Engineering an antibody Fv against an STY4534 family ICE replication protein

A tryptophan on a strand near the end of the target chain is the landmark of this site, with a lysine close by and a polar loop on another side. The target is an STY4534 family ICE replication protein from Enterobacterales, possibly one domain of it, and the binder is an antibody Fv. Nothing here is measured: every structure and every effect on binding is a computed prediction.

Target sequence: MSTQSQQASTKTEYFNLTIKGMGYLSNIRQVNGPNGTFISCVVNGLSGPTDNASYTRFDVTVAGKEASSLINRCQKSVDEDKQVLIGFVLSNPKTDIFTLNSGEHAGEQRVSLKARLIKVDWIK

Starting Fv: VH: QVQLQQPGAELVMPGASVKLSCKASGYTFTKYWMHWVKQRPGEGLEWIGEIDPKKGKTNDNQKFKGKATLTVDKSSSTAYMQLSSLTSEDSAVYYCARGLLPFLSGGVIGYWGQGTSVTVSS VL: DIQMTQSPSSLSASLGGKVTITCKASQDIGVFLAWYQHKPGKGPRLLIHYDGRLAPGIPSRFSGSGSGRDYSFSISNLEPVDIATYYCLQVISGSTFGAGTKLELK

A model of the two together, with the target as the first chain:
Amino acid sequence: MSTQSQQASTKTEYFNLTIKGMGYLSNIRQVNGPNGTFISCVVNGLSGPTDNASYTRFDVTVAGKEASSLINRCQKSVDEDKQVLIGFVLSNPKTDIFTLNSGEHAGEQRVSLKARLIKVDWIK
Amino acid sequence: QVQLQQPGAELVMPGASVKLSCKASGYTFTKYWMHWVKQRPGEGLEWIGEIDPKKGKTNDNQKFKGKATLTVDKSSSTAYMQLSSLTSEDSAVYYCARGLLPFLSGGVIGYWGQGTSVTVSS
Amino acid sequence: DIQMTQSPSSLSASLGGKVTITCKASQDIGVFLAWYQHKPGKGPRLLIHYDGRLAPGIPSRFSGSGSGRDYSFSISNLEPVDIATYYCLQVISGSTFGAGTKLELK
């Protein structure tokens, strides 16, 4: 099964809507989908003034082989609750509304900020 | 506003110990590692070590093992460095400094105190 | 231990000019380098942090670049308030300052 020349003849231009920052990585999961496995995780991006920083939580899917390889290398550290800081680029941000199913706040709606993690600039 | 208050000066005798204080305000004390840095007159900056104010864990420059001991008092948001067995080599300005990013050990230093000048008299 | 070799030890430059200071690490330190300004009687001030990013409130005439082992820091359009000693700091393993560069104006 050869597909060697198809992408050389067609080049699609995309608009760039990205978020670049640094933040803490958690909850790395391997997910089986119809087109194979992919990685999902949480990125808590550092935001606000540096006096006393805040977080913005992103629920992300990891895009591409390079970013997936780098995130996979963090699996053990994240599972052990170690602090893993990454430099990141996210694309395609959007919101998703969901309902909490258990706990003190069951039945309440929350907003998930979803995005694609397209680049890991560095890991510390 | 992040503020790290240090006494301006300490005059101490050779062979004695001194405990330098660094009172933090303007942020959540337990979220950020605290660093200590030495500067002798006419010389550059030298990293001494850091302490996690939440758990008390330290990472120290091996050069200062046995010389500097880092502690914190969470209730007063104050970091301390004790210098022991003082000699003239310990005469310097000592800075406390807060890490830039929360919870990160071994990171970039973001905010600095004005320093305490320690003079070990003969 | 990681050593940081900072050059030059001192500089003299004219108002409105540009200076460049370098730091060389004894091993690869990636993006884990910072630059500080230090004036007598004051605590140091963070200028540049991870991956050459400007610290909050620092004007764009300050810049930092480099990767691997070789790093540069520049000040353009020099002003009298830029008279200071400048230091690099590696933070990948422990923390090591460069020896410093004293900047004077002609």

Residues are numbered sequentially along each chain, not by an antibody convention. Each trial modifies the best design so far and is compared with it.

Trial 1 combines heavy-chain L100T with light-chain F32A and is predicted to weaken binding greatly. Heavy-chain Leu100, in CDR-H3, lies against target Thr50, while light-chain Phe32, in CDR-L1, covers target Trp122 and Lys124. Both replacements remove nonpolar surface, a plausible cost, but the mutant has no reliable modelled pose to inspect.

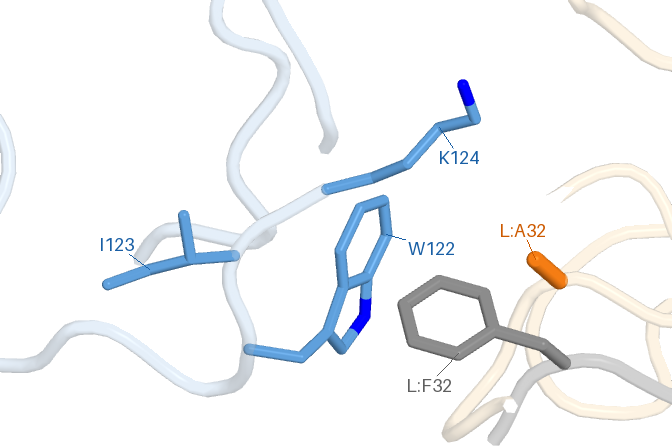
Light-chain F32A beside target Trp122 and Lys124, with the old side chain gray, the new one orange and target residues blue. Throughout, dashed lines are the polar contacts of just the one model drawn; the description keeps to bonds found in a majority of the models.

In trial 2, light-chain F32L is predicted to strengthen binding. Leucine keeps the contacts with target Trp122 and Lys124, and light-chain Tyr50, in CDR-L2, now reaches target Leu85. A smaller side chain that is still hydrophobic may let its neighbours settle closer. Leu32 is carried forward.

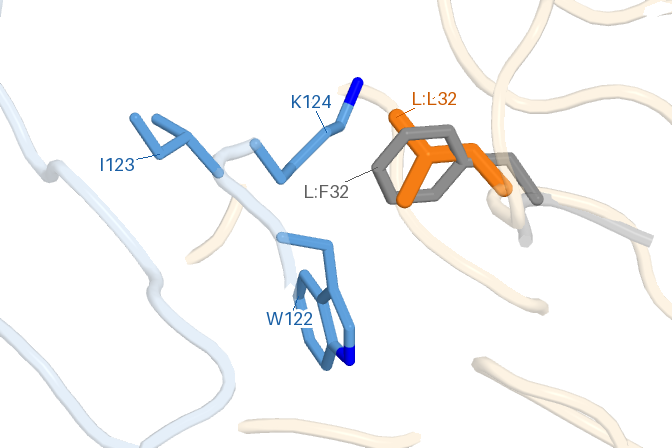
Light-chain F32L beside target Trp122 and Lys124.

Trial 3 pairs heavy-chain T28D with the reversal, light-chain L32F, and predicted binding weakens. In CDR-H1, Asp28 still hydrogen-bonds to target Asn52, but now through its backbone. Phe32 touches the same residues as leucine, yet light-chain Tyr50 loses target Leu85 and Trp122. This agrees with trial 2, although the aspartate may share the cost.

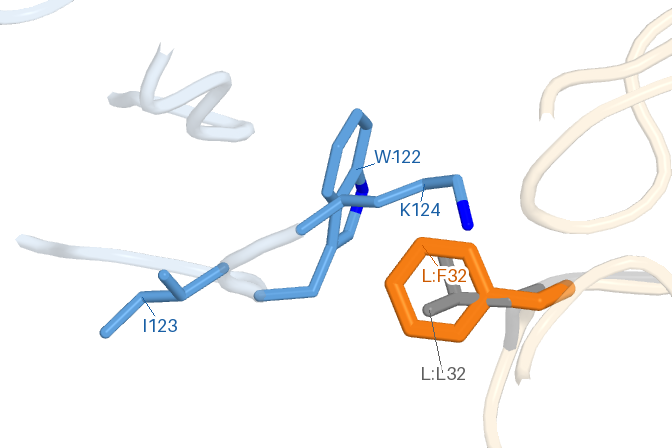
Light-chain L32F beside target Trp122 and Lys124.

Heavy-chain Y32H and S105Y, in trial 4, are predicted to weaken binding sharply, leaving no trustworthy pose. Tyr32 of CDR-H1 hydrogen-bonds to the backbone of target Ala53, which the shorter histidine may not reach. Ser105 of CDR-H3 only grazes target Lys124, and a bulky ring there could crowd the interface.

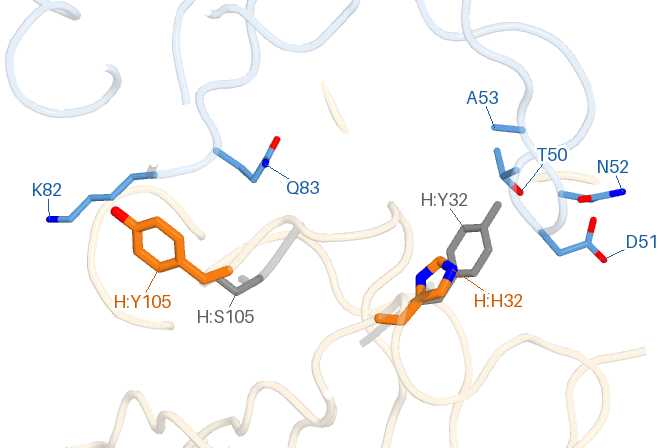
Heavy-chain Y32H and S105Y near target Asn52, Ala53, Lys82 and Gln83.

Trial 5 introduces heavy-chain P102I and light-chain D51V, with a large predicted weakening of binding. Pro102, in CDR-H3, rests on target Leu46 and Ala53 and makes a backbone hydrogen bond to Tyr24. Asp51, in CDR-L2, touches target Trp122 near the like-charged Asp121. Valine removes that charge, but without a credible pose the two effects cannot be separated.

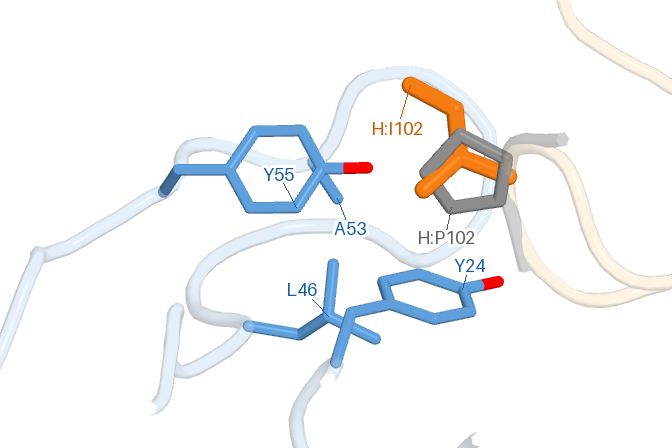
Heavy-chain P102I among target Tyr24, Leu46, Ala53 and Tyr55.

With heavy-chain K31Y and Y32N in trial 6, binding is predicted to be much weaker, and the complex cannot be placed reliably. These CDR-H1 positions originally hydrogen-bond to target Asn52 and the Ala53 backbone, respectively. Both trials that shorten Tyr32 fare poorly, suggesting that its reach matters, though neither changes it alone.

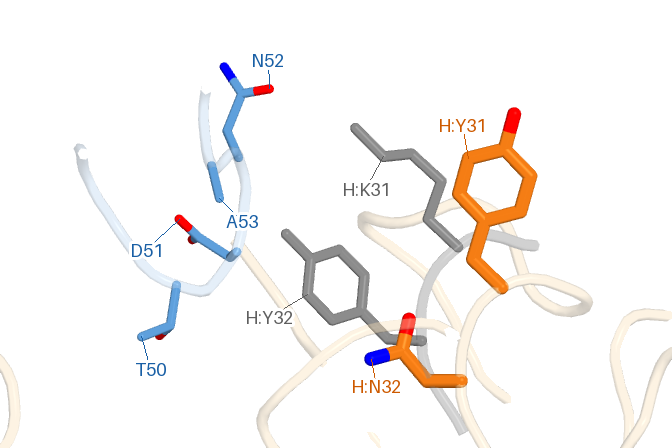
Heavy-chain K31Y and Y32N beside the target loop from Thr50 to Ala53.

Trial 7, heavy-chain S105P with light-chain P56Q, is predicted to strengthen binding. In CDR-L2, Pro56 simply leans on target Thr50, whereas glutamine's amide can offer a polar partner, and Gln56 hydrogen-bonds to it. Pro105, like the serine, has little contact with target Lys124 but may stiffen CDR-H3. Either could help, and both are kept.

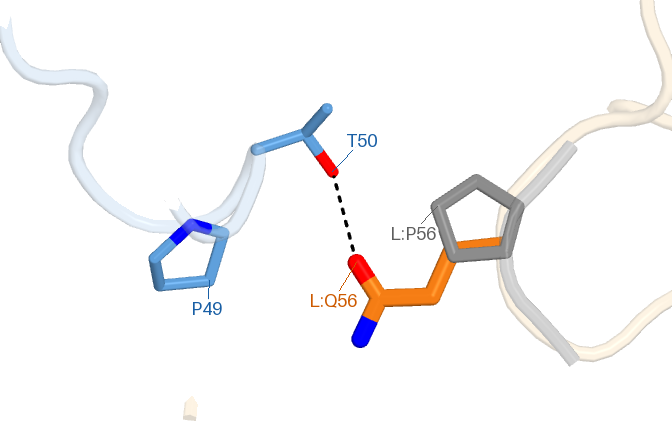
Light-chain P56Q beside target Pro49 and Thr50.

Predicted binding strengthens in trial 8, which makes heavy-chain F103Q and light-chain I92E. Position 103 of CDR-H3 trades ring packing against target Tyr55 for a hydrogen bond to it, and heavy-chain Leu104 gains contact with target Leu85. Position 92, in CDR-L3, only brushes target Lys124 before and after, though glutamate might add some attraction at a distance. The pair is retained.

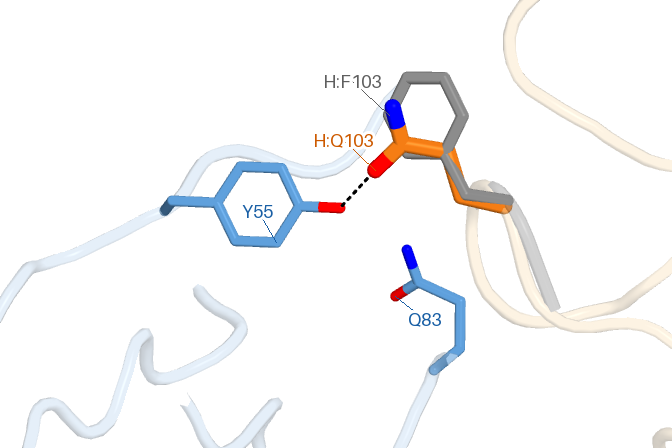
Heavy-chain F103Q near target Tyr55 and Gln83.

Trial 9 makes heavy-chain Y27F and Q103T, which together are predicted to strengthen binding. Phe27 in CDR-H1 sits against target Asn52 as tyrosine does, so the hydroxyl appears dispensable. Thr103 exchanges the bond to target Tyr55 for both a hydrogen bond and packing with Gln83, a combination suited to its hydroxyl and methyl groups. Both mutations go forward, with their shares unresolved.

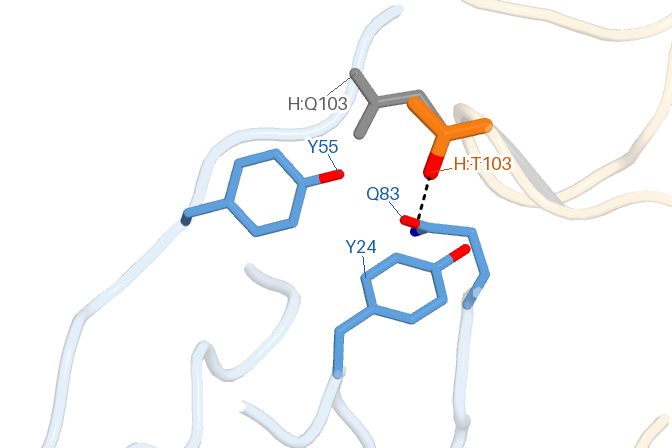
Heavy-chain Q103T near target Tyr24, Tyr55 and Gln83.

In trial 10, heavy-chain G26A and light-chain D51E leave predicted binding essentially unchanged. Position 26 of CDR-H1 stays at the fringe of target Asp51. The longer light-chain Glu51 gains a salt bridge to target Lys20 and a hydrogen bond to Trp122. However, it lies near the negative target Asp121, and light-chain Tyr50 loses target Leu85, so gains and losses may cancel. Neither mutation is kept.

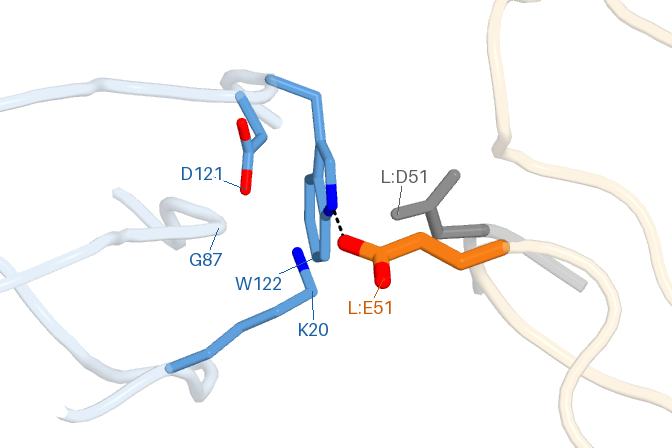
Light-chain D51E among target Lys20, Asp121 and Trp122.

Heavy-chain F27H and light-chain V31L, in trial 11, are predicted to weaken binding. His27 still meets target Asn52, and Leu31 of CDR-L1 still meets target Trp122. Light-chain Glu92 even gains a backbone hydrogen bond to target Lys124, so the contacts do not explain the decline.

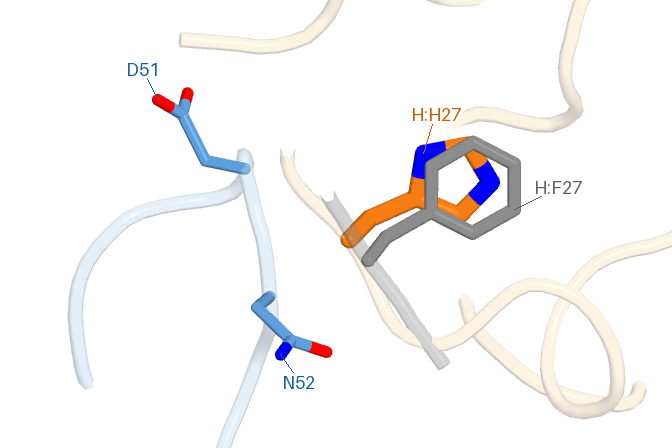
Heavy-chain F27H beside target Asp51 and Asn52.

Trial 12 combines heavy-chain T103N with light-chain D51R; predicted binding weakens drastically, with no dependable pose. Asparagine lacks the methyl group that may help Thr103 fit target Gln83. Arginine puts a long, positive side chain beside target Trp122, where it could crowd the ring or repel target Lys20.

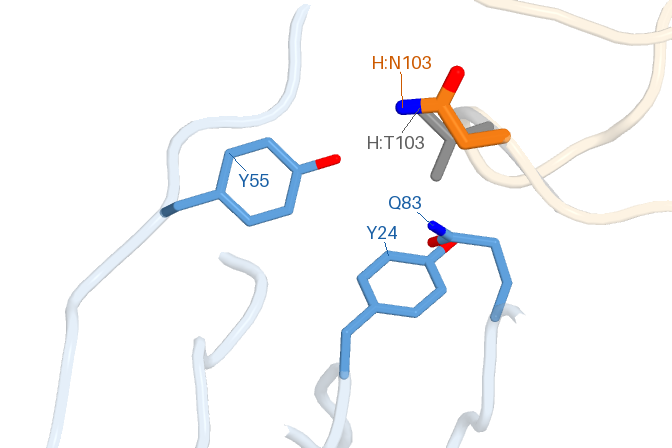
Heavy-chain T103N near target Tyr24, Tyr55 and Gln83.

For heavy-chain F27S with light-chain Y50V, trial 13 predicts greatly weakened binding and gives no convincing complex. Each mutation removes an aromatic ring. Phe27 lies on target Asn52, while Tyr50 spans target Met22, Leu85, Trp122 and Lys124. Valine is probably too small to cover that patch, though the serine may also be costly.

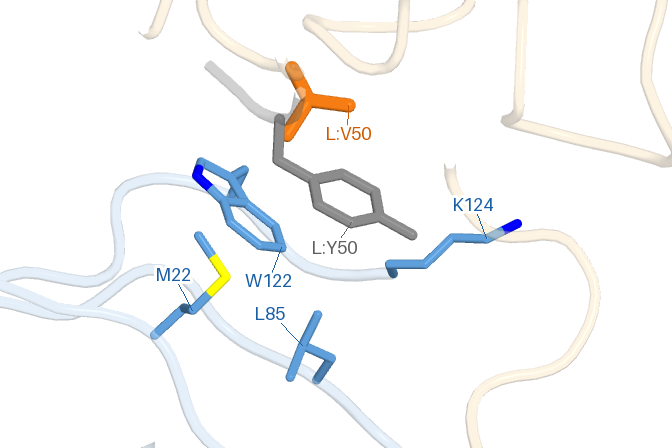
Light-chain Y50V facing target Met22, Leu85, Trp122 and Lys124.

Trial 14, heavy-chain P102L and L104F, is predicted to weaken binding severely, and the pose becomes uncertain. Pro102 fits against target Leu46 and Ala53, and Leu104 against target Tyr24, Leu85 and Lys124. Both replacements are hydrophobic but larger, suggesting that this stretch of CDR-H3 depends on shape as well as nonpolar character.

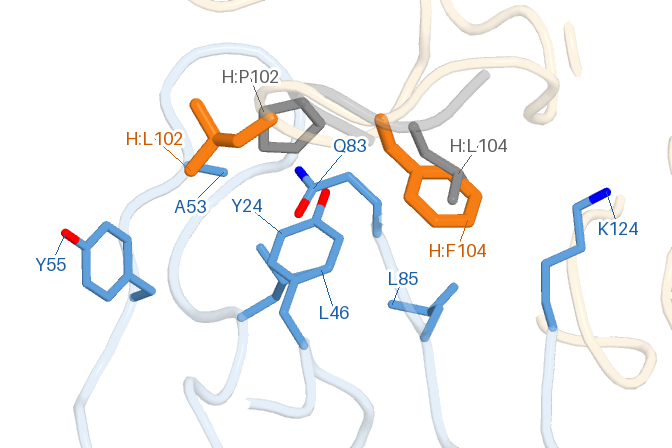
Heavy-chain P102L and L104F near target Tyr24, Leu46, Ala53, Leu85 and Lys124.

Light-chain V31D and D51V, in trial 15, bring a steep predicted weakening of binding and no reliable pose. Both original residues touch target Trp122. Moving the carboxylate to position 31 replaces a nonpolar contact with a charge that may be costly to bury, although the contribution of D51V is unknown.

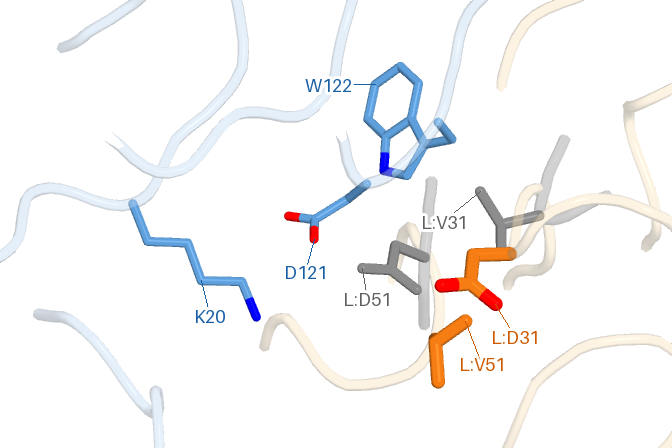
Light-chain V31D and D51V near target Lys20, Asp121 and Trp122.

In trial 16, heavy-chain T103F and light-chain V31I are predicted to weaken binding greatly. Ile31 keeps the contact with target Trp122. Phe103 returns to target Tyr55, giving up the interactions with Gln83, and heavy-chain Leu104 loses target Leu85. This mirrors trial 8 and suggests that the ring shifts CDR-H3 unfavorably, though isoleucine may contribute.

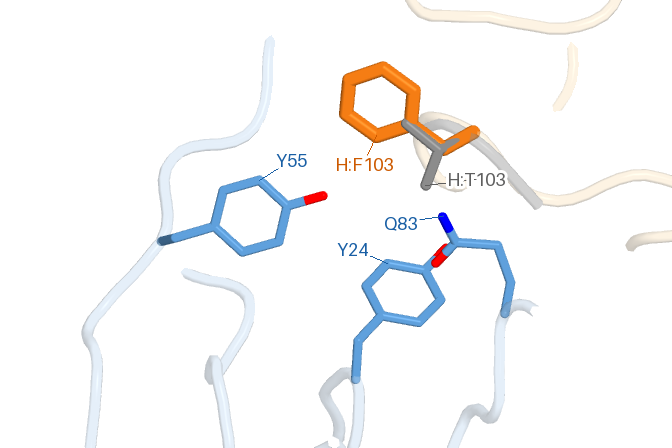
Heavy-chain T103F near target Tyr24, Tyr55 and Gln83.

Trial 17 makes heavy-chain P102I alone, which is predicted to weaken binding substantially. The backbone hydrogen bond to target Tyr24 survives, but packing on Leu46 and Ala53 disappears. Heavy-chain Phe27 and Thr28 also lose target Asn52, and heavy-chain Tyr32 loses its bond to the Ala53 backbone. Proline's compact, rigid ring apparently helps seat CDR-H1 as well as its own loop, and its loss could account for trials 5 and 14.

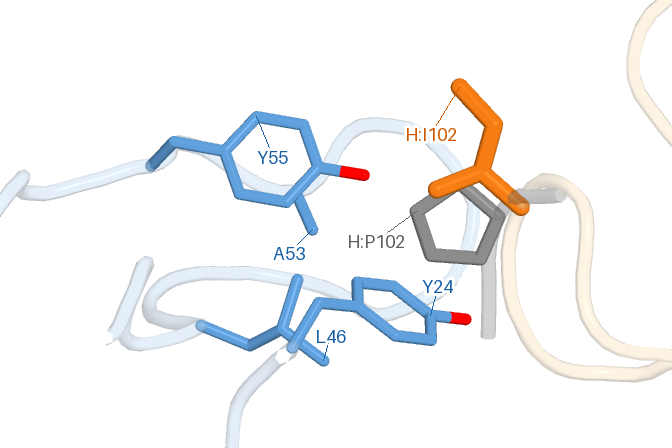
Heavy-chain P102I on its own, among target Tyr24, Leu46, Ala53 and Tyr55.

The best design overall comes from trial 9. It carries heavy-chain Y27F, F103T and S105P and light-chain F32L, P56Q and I92E. Its interface is modelled with confidence, and it is predicted to bind far more strongly than the starting Fv.

Final Fv: VH: QVQLQQPGAELVMPGASVKLSCKASGFTFTKYWMHWVKQRPGEGLEWIGEIDPKKGKTNDNQKFKGKATLTVDKSSSTAYMQLSSLTSEDSAVYYCARGLLPTLPGGVIGYWGQGTSVTVSS VL: DIQMTQSPSSLSASLGGKVTITCKASQDIGVLLAWYQHKPGKGPRLLIHYDGRLAQGIPSRFSGSGSGRDYSFSISNLEPVDIATYYCLQVESGSTFGAGTKLELK

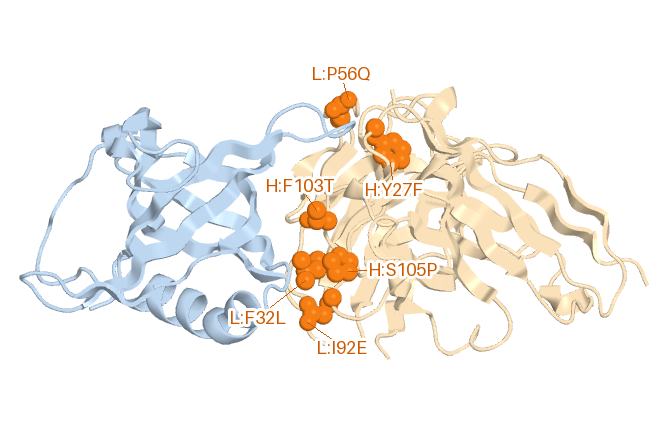
The final complex, with the target pale blue, the binder pale orange and side chains that differ from the start as orange spheres.

The predictions favor closely fitted nonpolar side chains over target Met22, Leu46, Leu85 and Trp122. These come from heavy-chain Leu101, Pro102 and Leu104, and from light-chain Val31 and the broad ring of Tyr50. Beside target Lys124, light-chain position 32 favors leucine over phenylalanine, while heavy-chain Gly106 and light-chain Val91 supply backbone hydrogen bonds.

The target loop from Thr50 to Ala53 appears to want hydrogen-bond partners, provided by heavy-chain Thr28, Tyr32, Arg98 and Tyr111 and light-chain Gln56, with heavy-chain Phe27 lying alongside. Near target Gln83, the favored design has a small, polar threonine at heavy-chain position 103.

The clearest change to avoid is replacing heavy-chain Pro102 with a bulkier residue. Less certainly, because these mutations come in pairs, the predictions disfavor shrinking heavy-chain Tyr32 or light-chain Tyr50, restoring a ring at heavy-chain position 103, or putting a charge at light-chain position 31.